A nanobody against an Oscillospiraceae tautomerase family protein, swap by swap

The surface covered by this nanobody, on a tautomerase family protein from Oscillospiraceae, was a patchwork of aromatic side chains, polar loops and scattered charges, running from the target's first residue to its C-terminal tail. All the structures and outcomes below came from computer prediction, and none was measured in an experiment.

Target sequence: MPIITVSYEKGQFTGDGQALLHGVREALTAAFSLPPDDVFTLLRVYEPEYVRFPKGQETSILVEVSCFSGRSAEQKERFFQLAARAVTDVGGDAEHMLAVVHDITMENWGVWGGQSAKKAFAPK

Starting nanobody: QVQLQESGGGLVQAGGSLRLSCAASGIFINTFLVAWYRQTPGKQRERIAIIDPDGDADYVDSVKGRFTISRDDAKNTMYLQMNSLIPEDTAVYYCNLIFPRWGGTEEFWGRGTQVTVSS

Predicted complex (target, then binder):
């Protein structure tokens, strides 16, 4: 149940934002061996007055993933490569894709009306 | 296709030790909870040990201090070290992978390996 957030400045990426989200989700599910229906995806398109990227990087696409910890460096590298390809496939600037994977231990996940995931997913 | 294969079972004298292994294929175990169950004839399977992806383990009282669950995610394998075995430990031992999902859990089971502790 990872959470993916894709962010960019309106007008700097002009492709299909839903196609971009879909491609990044497919990149994650392939790299992390996840079922597609277990991934939350959010698109954040910022108006220019609410964003300031570094000079020369205004075309950036930010990809943030929050997930359970334990995935290998190799799995994360595969995700970065597949995500960059997904960005290129929809006309985005993959050279300015910045992707971050947040490894979050189970005790830091709240589920199902406020239960700790550490307790809620133990069978019985 | 996900497959789990237990090994390391067999006959051992009371006071002895065994190490069970469970090798997974078709899936990476590194974000799963991993458990060992055992079952004696006529009884329901009992979870005896569980270890989460963060390495925190828990045990039922009857094996605590004698059994140790571990995982080697690089080898896609989990283990149960069983020390100070007693005849009451005689059972079929099953490995179990638990995949946490928003809609609940999905579980995968091994075929089991027999452990027999003679007095």
């Amino acid at each position: 149940m990872p959470i993916i957030t894709v962010s960019y400045e309106k007008g700097q990426f002009t492709g299909d934002g839903q196609a971009l989200l879909h491609g990044v989700r497919e990149a994650l599910t392939a790299a992390f061996s996840l079922p597609p229906d277990d991934v939350f995806t959010l698109l954040r398109v910022y108006e220019p007055e609410y964003v300031r990227f570094p000079k020369g990087q205004e075309t950036s696409i930010l990809v943030e993933v929050s997930c359970f910890s334990g995935r290998s460096a190799e799995q994360k590298e595969r995700f970065f490569q597949l995500a960059a390809r997904a960005v290129t496939d929809v006309g985005g600037d993959a050279e300015h894709m910045l992707a971050v994977v947040h490894d979050i231990t189970m005790e830091n996940w709240g589920v199902w009306g406020g239960q700790s995931a550490k307790k809620a997913f133990a069978p019985k | 296709q996900v497959q789990l294969q237990e090994s390391g079972g067999g006959l051992v004298q009371a006071g002895g030790s065994l190490r069970l292994s469970c090798a997974a294929s078709g899936i990476f175990i590194n974000t799963f909870l991993v458990a060992w169950y055992r079952q004696t004839p006529g009884k329901q399977r009992e979870r005896i040990a569980i270890i989460d992806p963060d390495g925190d383990a828990d045990y039922v009282d009857s094996v605590k201090g004698r059994f140790t669950i571990s995982r080697d995610d690089a080898k896609n394998t989990m283990y149960l070290q069983m020390n100070s075995l007693i005849p009451e430990d005689t059972a079929v031992y099953y490995c179990n992978l638990i995949f946490p999902r928003w809609g609940g859990t999905e579980e995968f089971w091994g075929r089991g390996t027999q452990v027999t502790v003679s007095s």

Residues are numbered sequentially along each chain, without an antibody numbering scheme. Each variant was built on the best design so far, the incumbent, and compared with it.

1. Asn30→Gly, in CDR1, was expected to leave the complex about as strong as before. The asparagine had rested on the target's Gly70 and hydrogen-bonded to its backbone and to Gln75, whereas glycine only grazed Ser69 and Gly70. The binder's framework Arg47 gained packing against the target's Pro123. Either the lost bonds were worth little or that gain offset them. The starting design stayed.

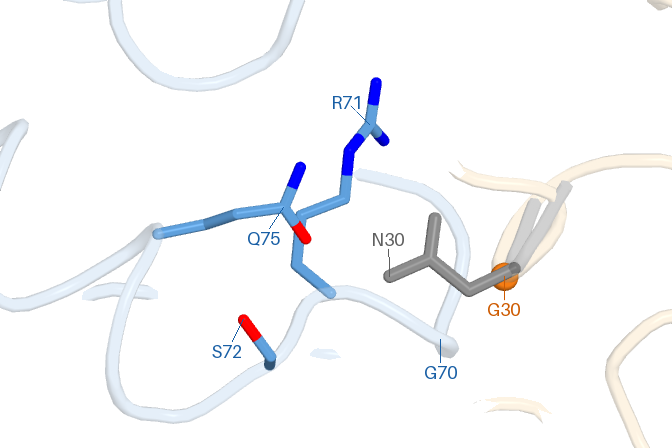
Asn30→Gly beside the target's Gly70, Arg71, Ser72 and Gln75, with the old side chain in gray, the new in orange and target residues in blue. Dashes in these pictures mark polar contacts in a single prediction; some don't hold up in repeat predictions, and the text doesn't count them.

2. The variant with Thr31→Leu in CDR1 and Asp54→Tyr in CDR2 showed reduced predicted binding. Thr31 had leaned on the target's Arg71, while Asp54 had touched the target's Thr105 and hydrogen-bonded to the Met106 backbone. No reliable bound structure emerged. Larger, greasier side chains may have suited these polar spots poorly, but neither swap could be blamed individually, and both were dropped.

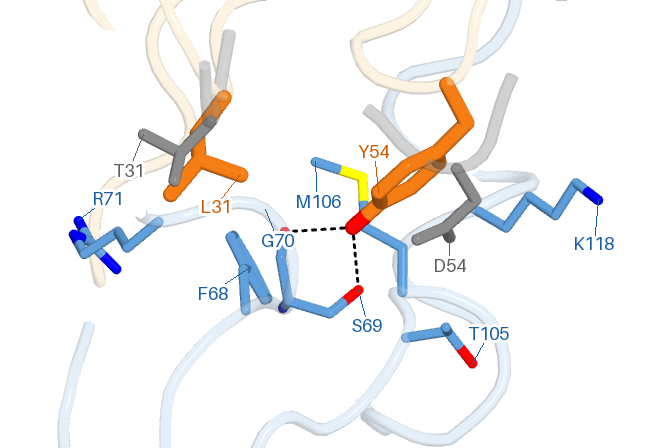
Thr31→Leu and Asp54→Tyr, with target residues including Arg71, Thr105 and Met106.

3. Carrying Ile98→Thr and Arg101→Tyr in CDR3, the binder roughly matched the incumbent in predicted binding. Threonine took over the contact with the target's Pro123, and tyrosine the one with Asp38, which suggested that neither position was very selective. The binder's Asp52 lost its salt bridge to the target's Lys118, and its Pro53 came away from Met106, with no evident net cost. The swaps were not kept.

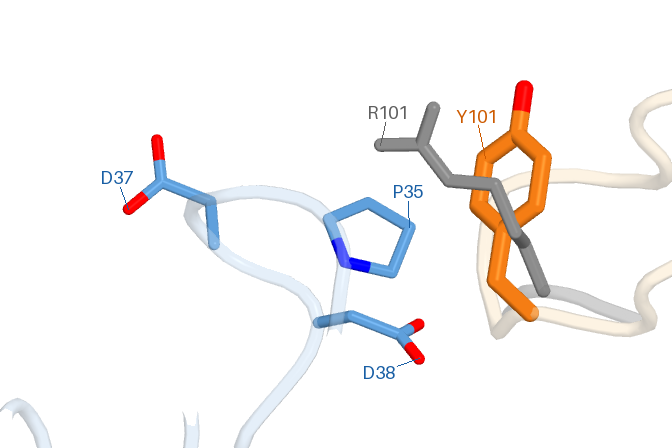
Arg101→Tyr next to the target's Pro35, Asp37 and Asp38.

4. Thr105→His, in the binder's CDR3, was expected to make no real difference to the complex. Both side chains lay against the target's Phe121. An imidazole ring can pair with an aromatic neighbor, but here it apparently offered nothing beyond what threonine did, so the incumbent stood.

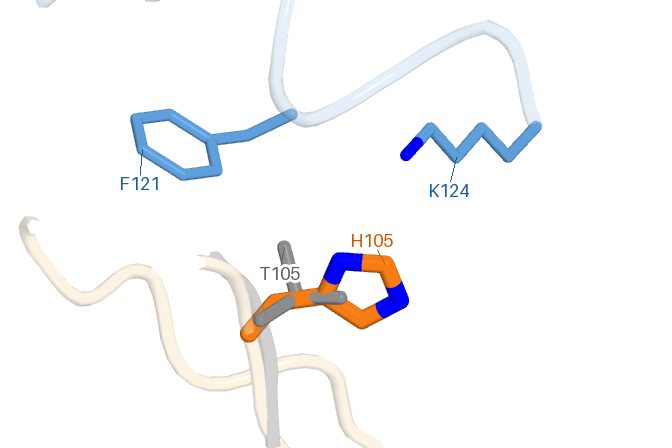
The binder's Thr105→His near the target's Phe121 and Lys124.

5. The Asp52→Lys variant, in CDR2, bound less well in the prediction. The aspartate had formed a salt bridge with the target's Lys118, and with lysine there the binder could not be placed with confidence. Since variant 3 had tolerated losing that bridge, the likelier problem was putting a long, positive side chain beside another positive charge. Asp52 stayed.

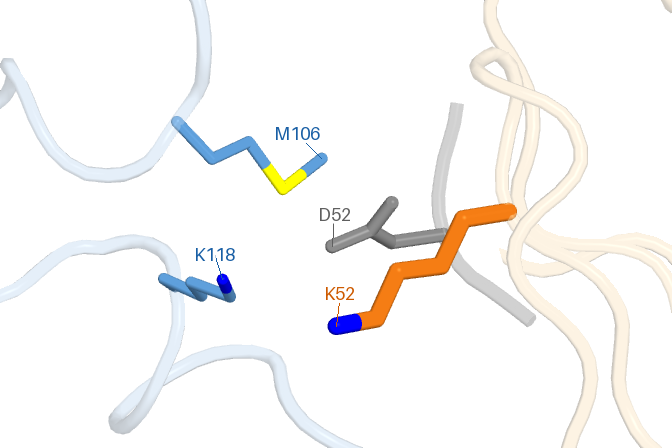
Asp52→Lys alongside the target's Met106 and Lys118.

6. With Leu33→Asn in CDR1 and Arg101→Asp in CDR3, the binder fell behind the incumbent in modelled binding. Leu33 had sat against the target's Met106 and Phe121, and Arg101 against Asp38. The variant had no trustworthy pose to inspect. An amide on a hydrophobic patch and a carboxylate near the target's Asp37 and Asp38 were both plausible liabilities, and the pair was discarded without telling them apart.

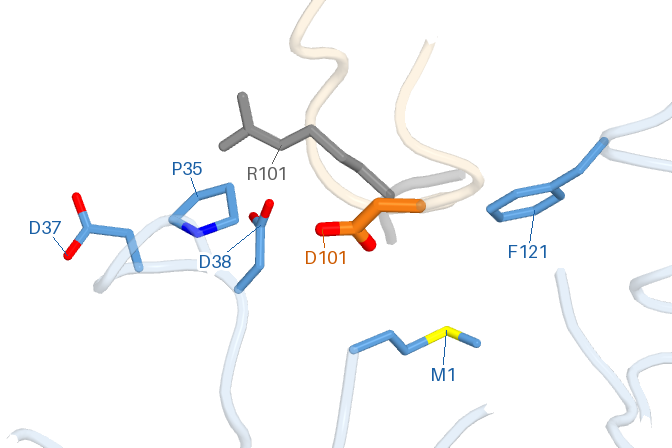
Arg101→Asp with the target's Met1, Pro35, Asp37, Asp38 and Phe121.

7. Pro100→Val, in CDR3, was expected to weaken the complex. Proline had nestled against the target's Phe68 and Phe121, while the valine version yielded no dependable binding arrangement. Valine is similar in size and also nonpolar, so the missing ingredient may have been proline's ring, which restrains the backbone and fits well against aromatic faces. Proline was retained.

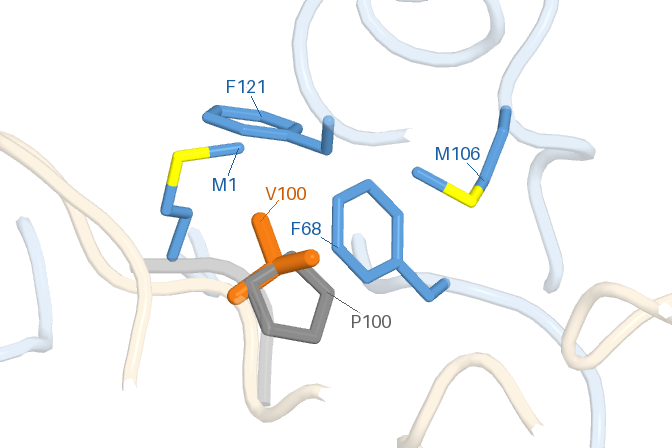
Pro100→Val among the target's Met1, Phe68, Met106 and Phe121.

8. The Thr31→Asn variant, in CDR1, showed greatly improved predicted binding. Where threonine had simply rested on the target's Arg71, asparagine hydrogen-bonded to that residue and to the backbone of the target's Phe32 and Ser33. An amide can both donate and accept hydrogen bonds, which probably let it tie these two stretches of the target to CDR1. The gain came despite the binder's Asp52 losing its bridge to Lys118 and its Pro53 losing its packing on Met106. This became the incumbent.

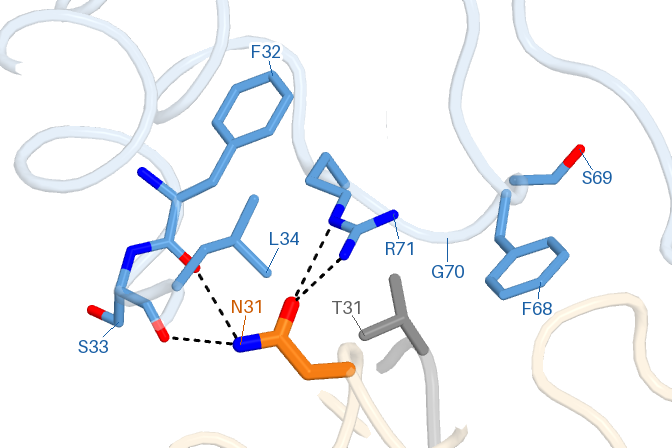
Thr31→Asn with target residues including Phe32, Ser33 and Arg71.

9. Given Pro53→Leu in CDR2, the binder far outperformed the new incumbent in computed binding. Proline had by then only brushed the target's Ser69, Gly70 and Met106. Leucine reached both Phe68 and Met106, plausibly filling an underused hydrophobic space. Its binder neighbors Asp52 and Asp54 also settled onto Met106, and Asp52 recovered its salt bridge to Lys118, although Asp54 gave up a hydrogen bond to Ser69. Leu53 was carried forward alongside Asn31.

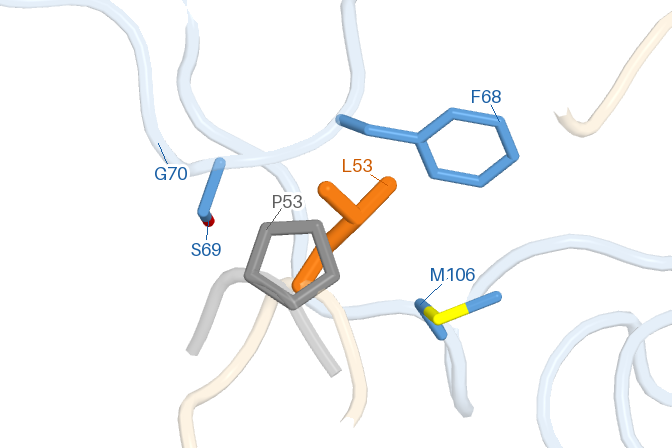
Pro53→Leu beside the target's Phe68, Ser69, Gly70 and Met106.

10. Gly103→Ser and Thr105→Pro, together in the binder's CDR3, were expected to strengthen the complex. Glycine had made no consistent contact and serine only skimmed the target's Asp38, while proline lay on Phe121 as threonine had. The contacts therefore did little to explain the gain. Both swaps restrict backbone freedom and might have steadied the loop, but neither could be credited alone. Both joined the incumbent.

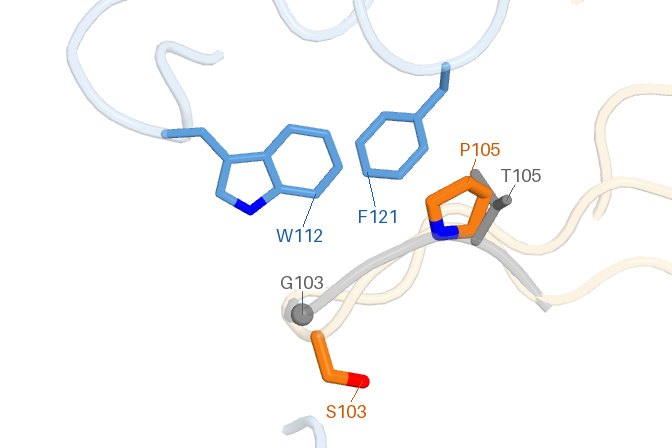
The binder's Gly103→Ser and Thr105→Pro near the target's Trp112 and Phe121.

11. The Pro100→Leu variant showed sharply reduced predicted binding. Leucine still touched the target's Phe68 and Phe121, but contacts shifted elsewhere. The binder's Arg47 and Ile50 gained contact with Phe121, and Arg47 bonded to the Ala122 backbone. Meanwhile, in CDR1, Phe28 left the target's Ser33 and Asn30 left Gly70. The larger residue seemed to have changed how the whole nanobody sat. As with valine, being hydrophobic was not enough, and the swap was rejected.

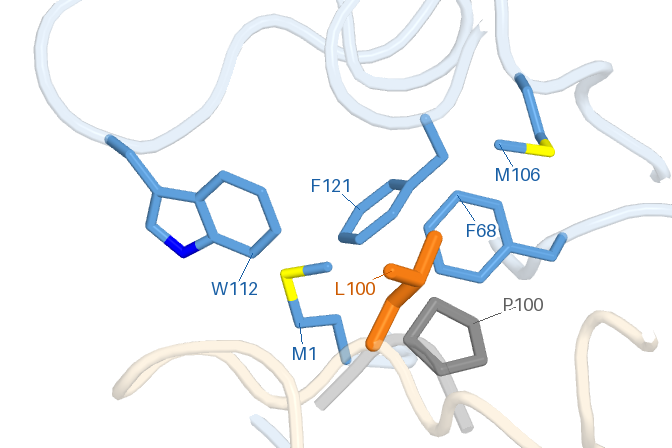
Pro100→Leu amid the target's Met1, Phe68, Met106, Trp112 and Phe121.

12. Bearing Asp52→Tyr and Pro100→Arg, the binder fell far short of the incumbent in modelled binding. Tyrosine kept contact with the target's Met106 and lay along Lys118, but could not form the salt bridge. Arginine abandoned Phe68 and lay against Trp112, Phe121 and Pro123, and the binder's Phe28 and Asn30 lost the same contacts as in variant 11. That resemblance cast suspicion on position 100 without clearing the tyrosine. Neither swap was kept.

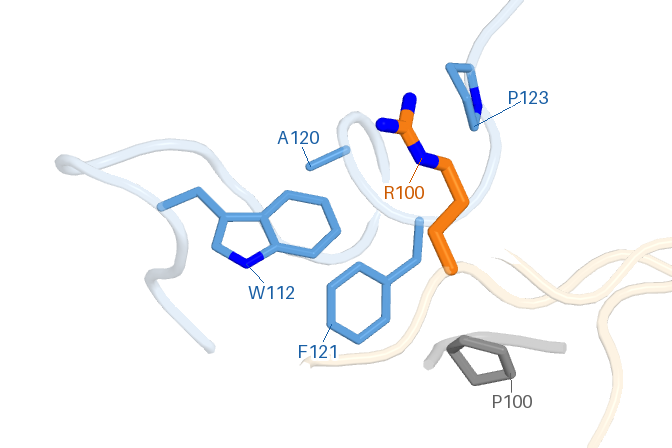
Pro100→Arg with the target's Trp112, Ala120, Phe121 and Pro123, the old binder overlaid on the new pose.

13. Asp58→Ile, in CDR2, was expected to leave the strength of the complex essentially unchanged. Neither side chain made lasting contact with the target, which probably explained why trading a charge for a hydrocarbon mattered so little. The incumbent remained.

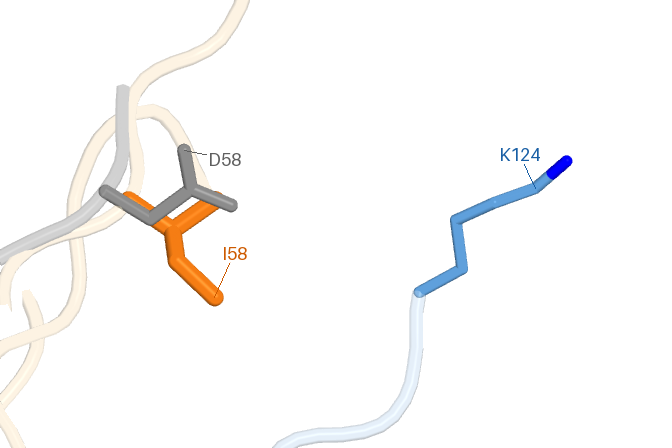
Asp58→Ile with the target's Lys124.

14. The variant combining Leu33→Arg in CDR1 and Trp102→Asp in CDR3 showed much poorer predicted binding. Tryptophan had packed against the target's Met1, Phe40, Val111 and Trp112, with its backbone hydrogen-bonded to Asp38 and Trp112. Aspartate preserved only the backbone bond to Trp112. Arg33 still touched the target's Met106, but traded packing on Phe121 for hydrogen bonds to the backbone of Lys118 and Phe121.

The binder's Asn30 also lost its hold on Gly70 and Gln75, and new contacts elsewhere, including a salt bridge from its Arg101 to Asp38, did not compensate. Emptying the tryptophan's hydrophobic pocket looked like the larger loss, although the swaps were not separated. Both were discarded.

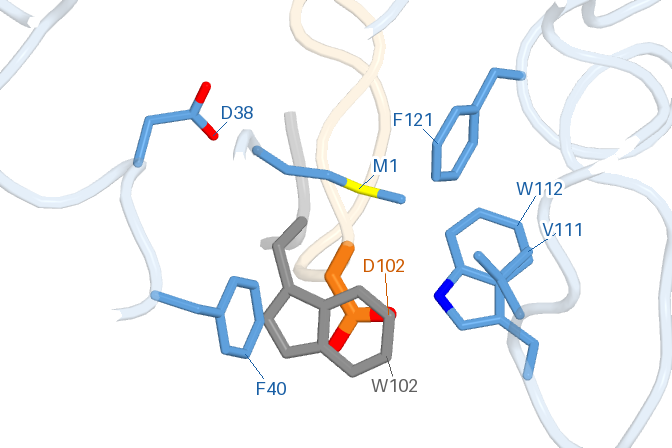
Trp102→Asp among the target's Met1, Asp38, Phe40, Val111, Trp112 and Phe121.

15. With Arg101→Gly, the binder ran about level with the incumbent in predicted binding. Arginine had by this stage been lying on the target's Pro35 and Asp38 and forming a salt bridge with Asp37. Glycine made only glancing contacts, while the binder's Phe99 picked up Asp38. Surface salt bridges often repay little more than the cost of shedding water, which would fit the tolerance for tyrosine in variant 3 as well. Arginine stayed.

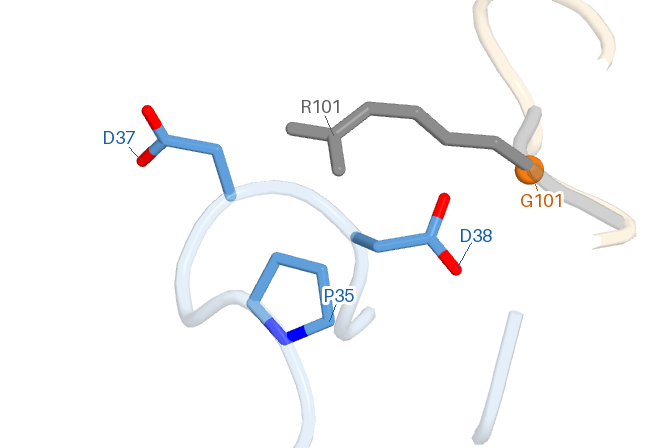
Arg101→Gly by the target's Pro35, Asp37 and Asp38.

16. Leu33→Ile, in CDR1, was expected neither to strengthen nor to weaken the complex appreciably. Isoleucine maintained the packing on the target's Met106 and Phe121 and added Ala122, while the binder's Asp54 lost a salt bridge to Lys118. The patch appeared to accept either branched hydrocarbon, and leucine was left in place.

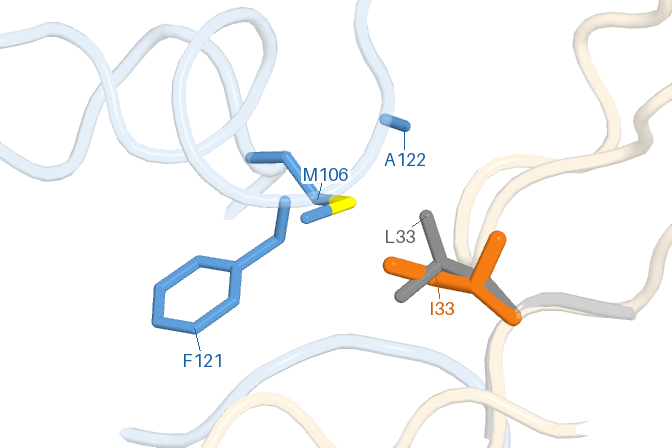
Leu33→Ile against the target's Met106, Phe121 and Ala122.

17. The Ile98→Leu variant, in CDR3, showed about the same predicted binding as the incumbent. Isoleucine had been only just within reach of the target's Phe121, and leucine made fuller contact. That brought no clear benefit, consistent with the permissive position suggested by variant 3, so the swap was not adopted.

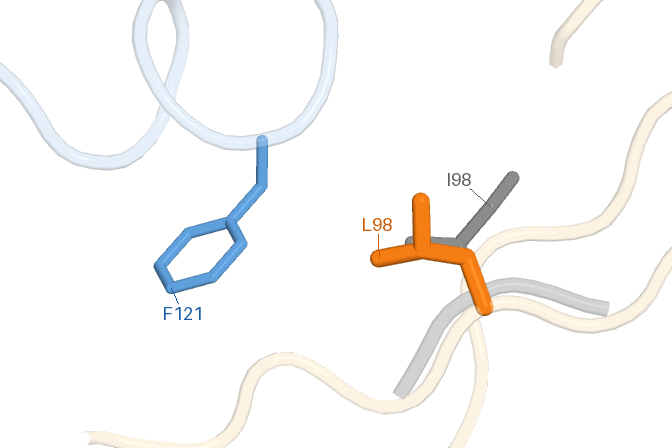
Ile98→Leu next to the target's Phe121.

The best design overall was variant 10, which carried Thr31→Asn, Pro53→Leu, Gly103→Ser and Thr105→Pro. It was predicted to bind far better than the starting nanobody, with a confidently modelled interface.

Final nanobody: QVQLQESGGGLVQAGGSLRLSCAASGIFINNFLVAWYRQTPGKQRERIAIIDLDGDADYVDSVKGRFTISRDDAKNTMYLQMNSLIPEDTAVYYCNLIFPRWSGPEEFWGRGTQVTVSS

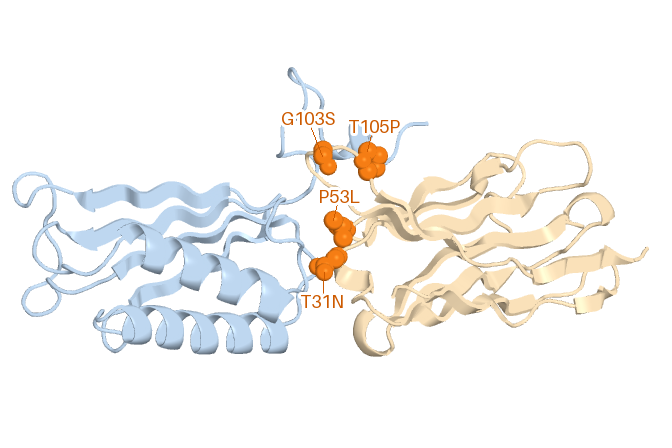
The whole final complex, with the target in pale blue, the binder in pale orange and side chains that differ from the start as orange spheres.

On this target, the predictions favored hydrophobic packing in the middle of the site with well-placed polar groups around it. The clearest gains came from an amide at binder position 31, bonding to the target's Arg71 and its Phe32–Ser33 backbone, and a leucine at 53, covering the target's Phe68 and Met106. They also favored keeping the binder's Pro100 against Phe68 and Phe121, leucine or isoleucine at 33, and acidic CDR2 residues facing Lys118. Trp102 appeared to anchor CDR3 among the target's Met1, Phe40, Val111 and Trp112, though it was never changed alone. The binder's Ser103 and Pro105 were favored as a pair, while its positions 30, 58, 98 and 101 tolerated some change.

The predictions argued most directly against replacing the binder's Pro100 or putting a positive charge at 52. On the weaker evidence of paired swaps, they also disfavored polar or charged residues at 33, acids at 101 or 102, and the combination of bulky hydrophobic side chains at 31 and 54.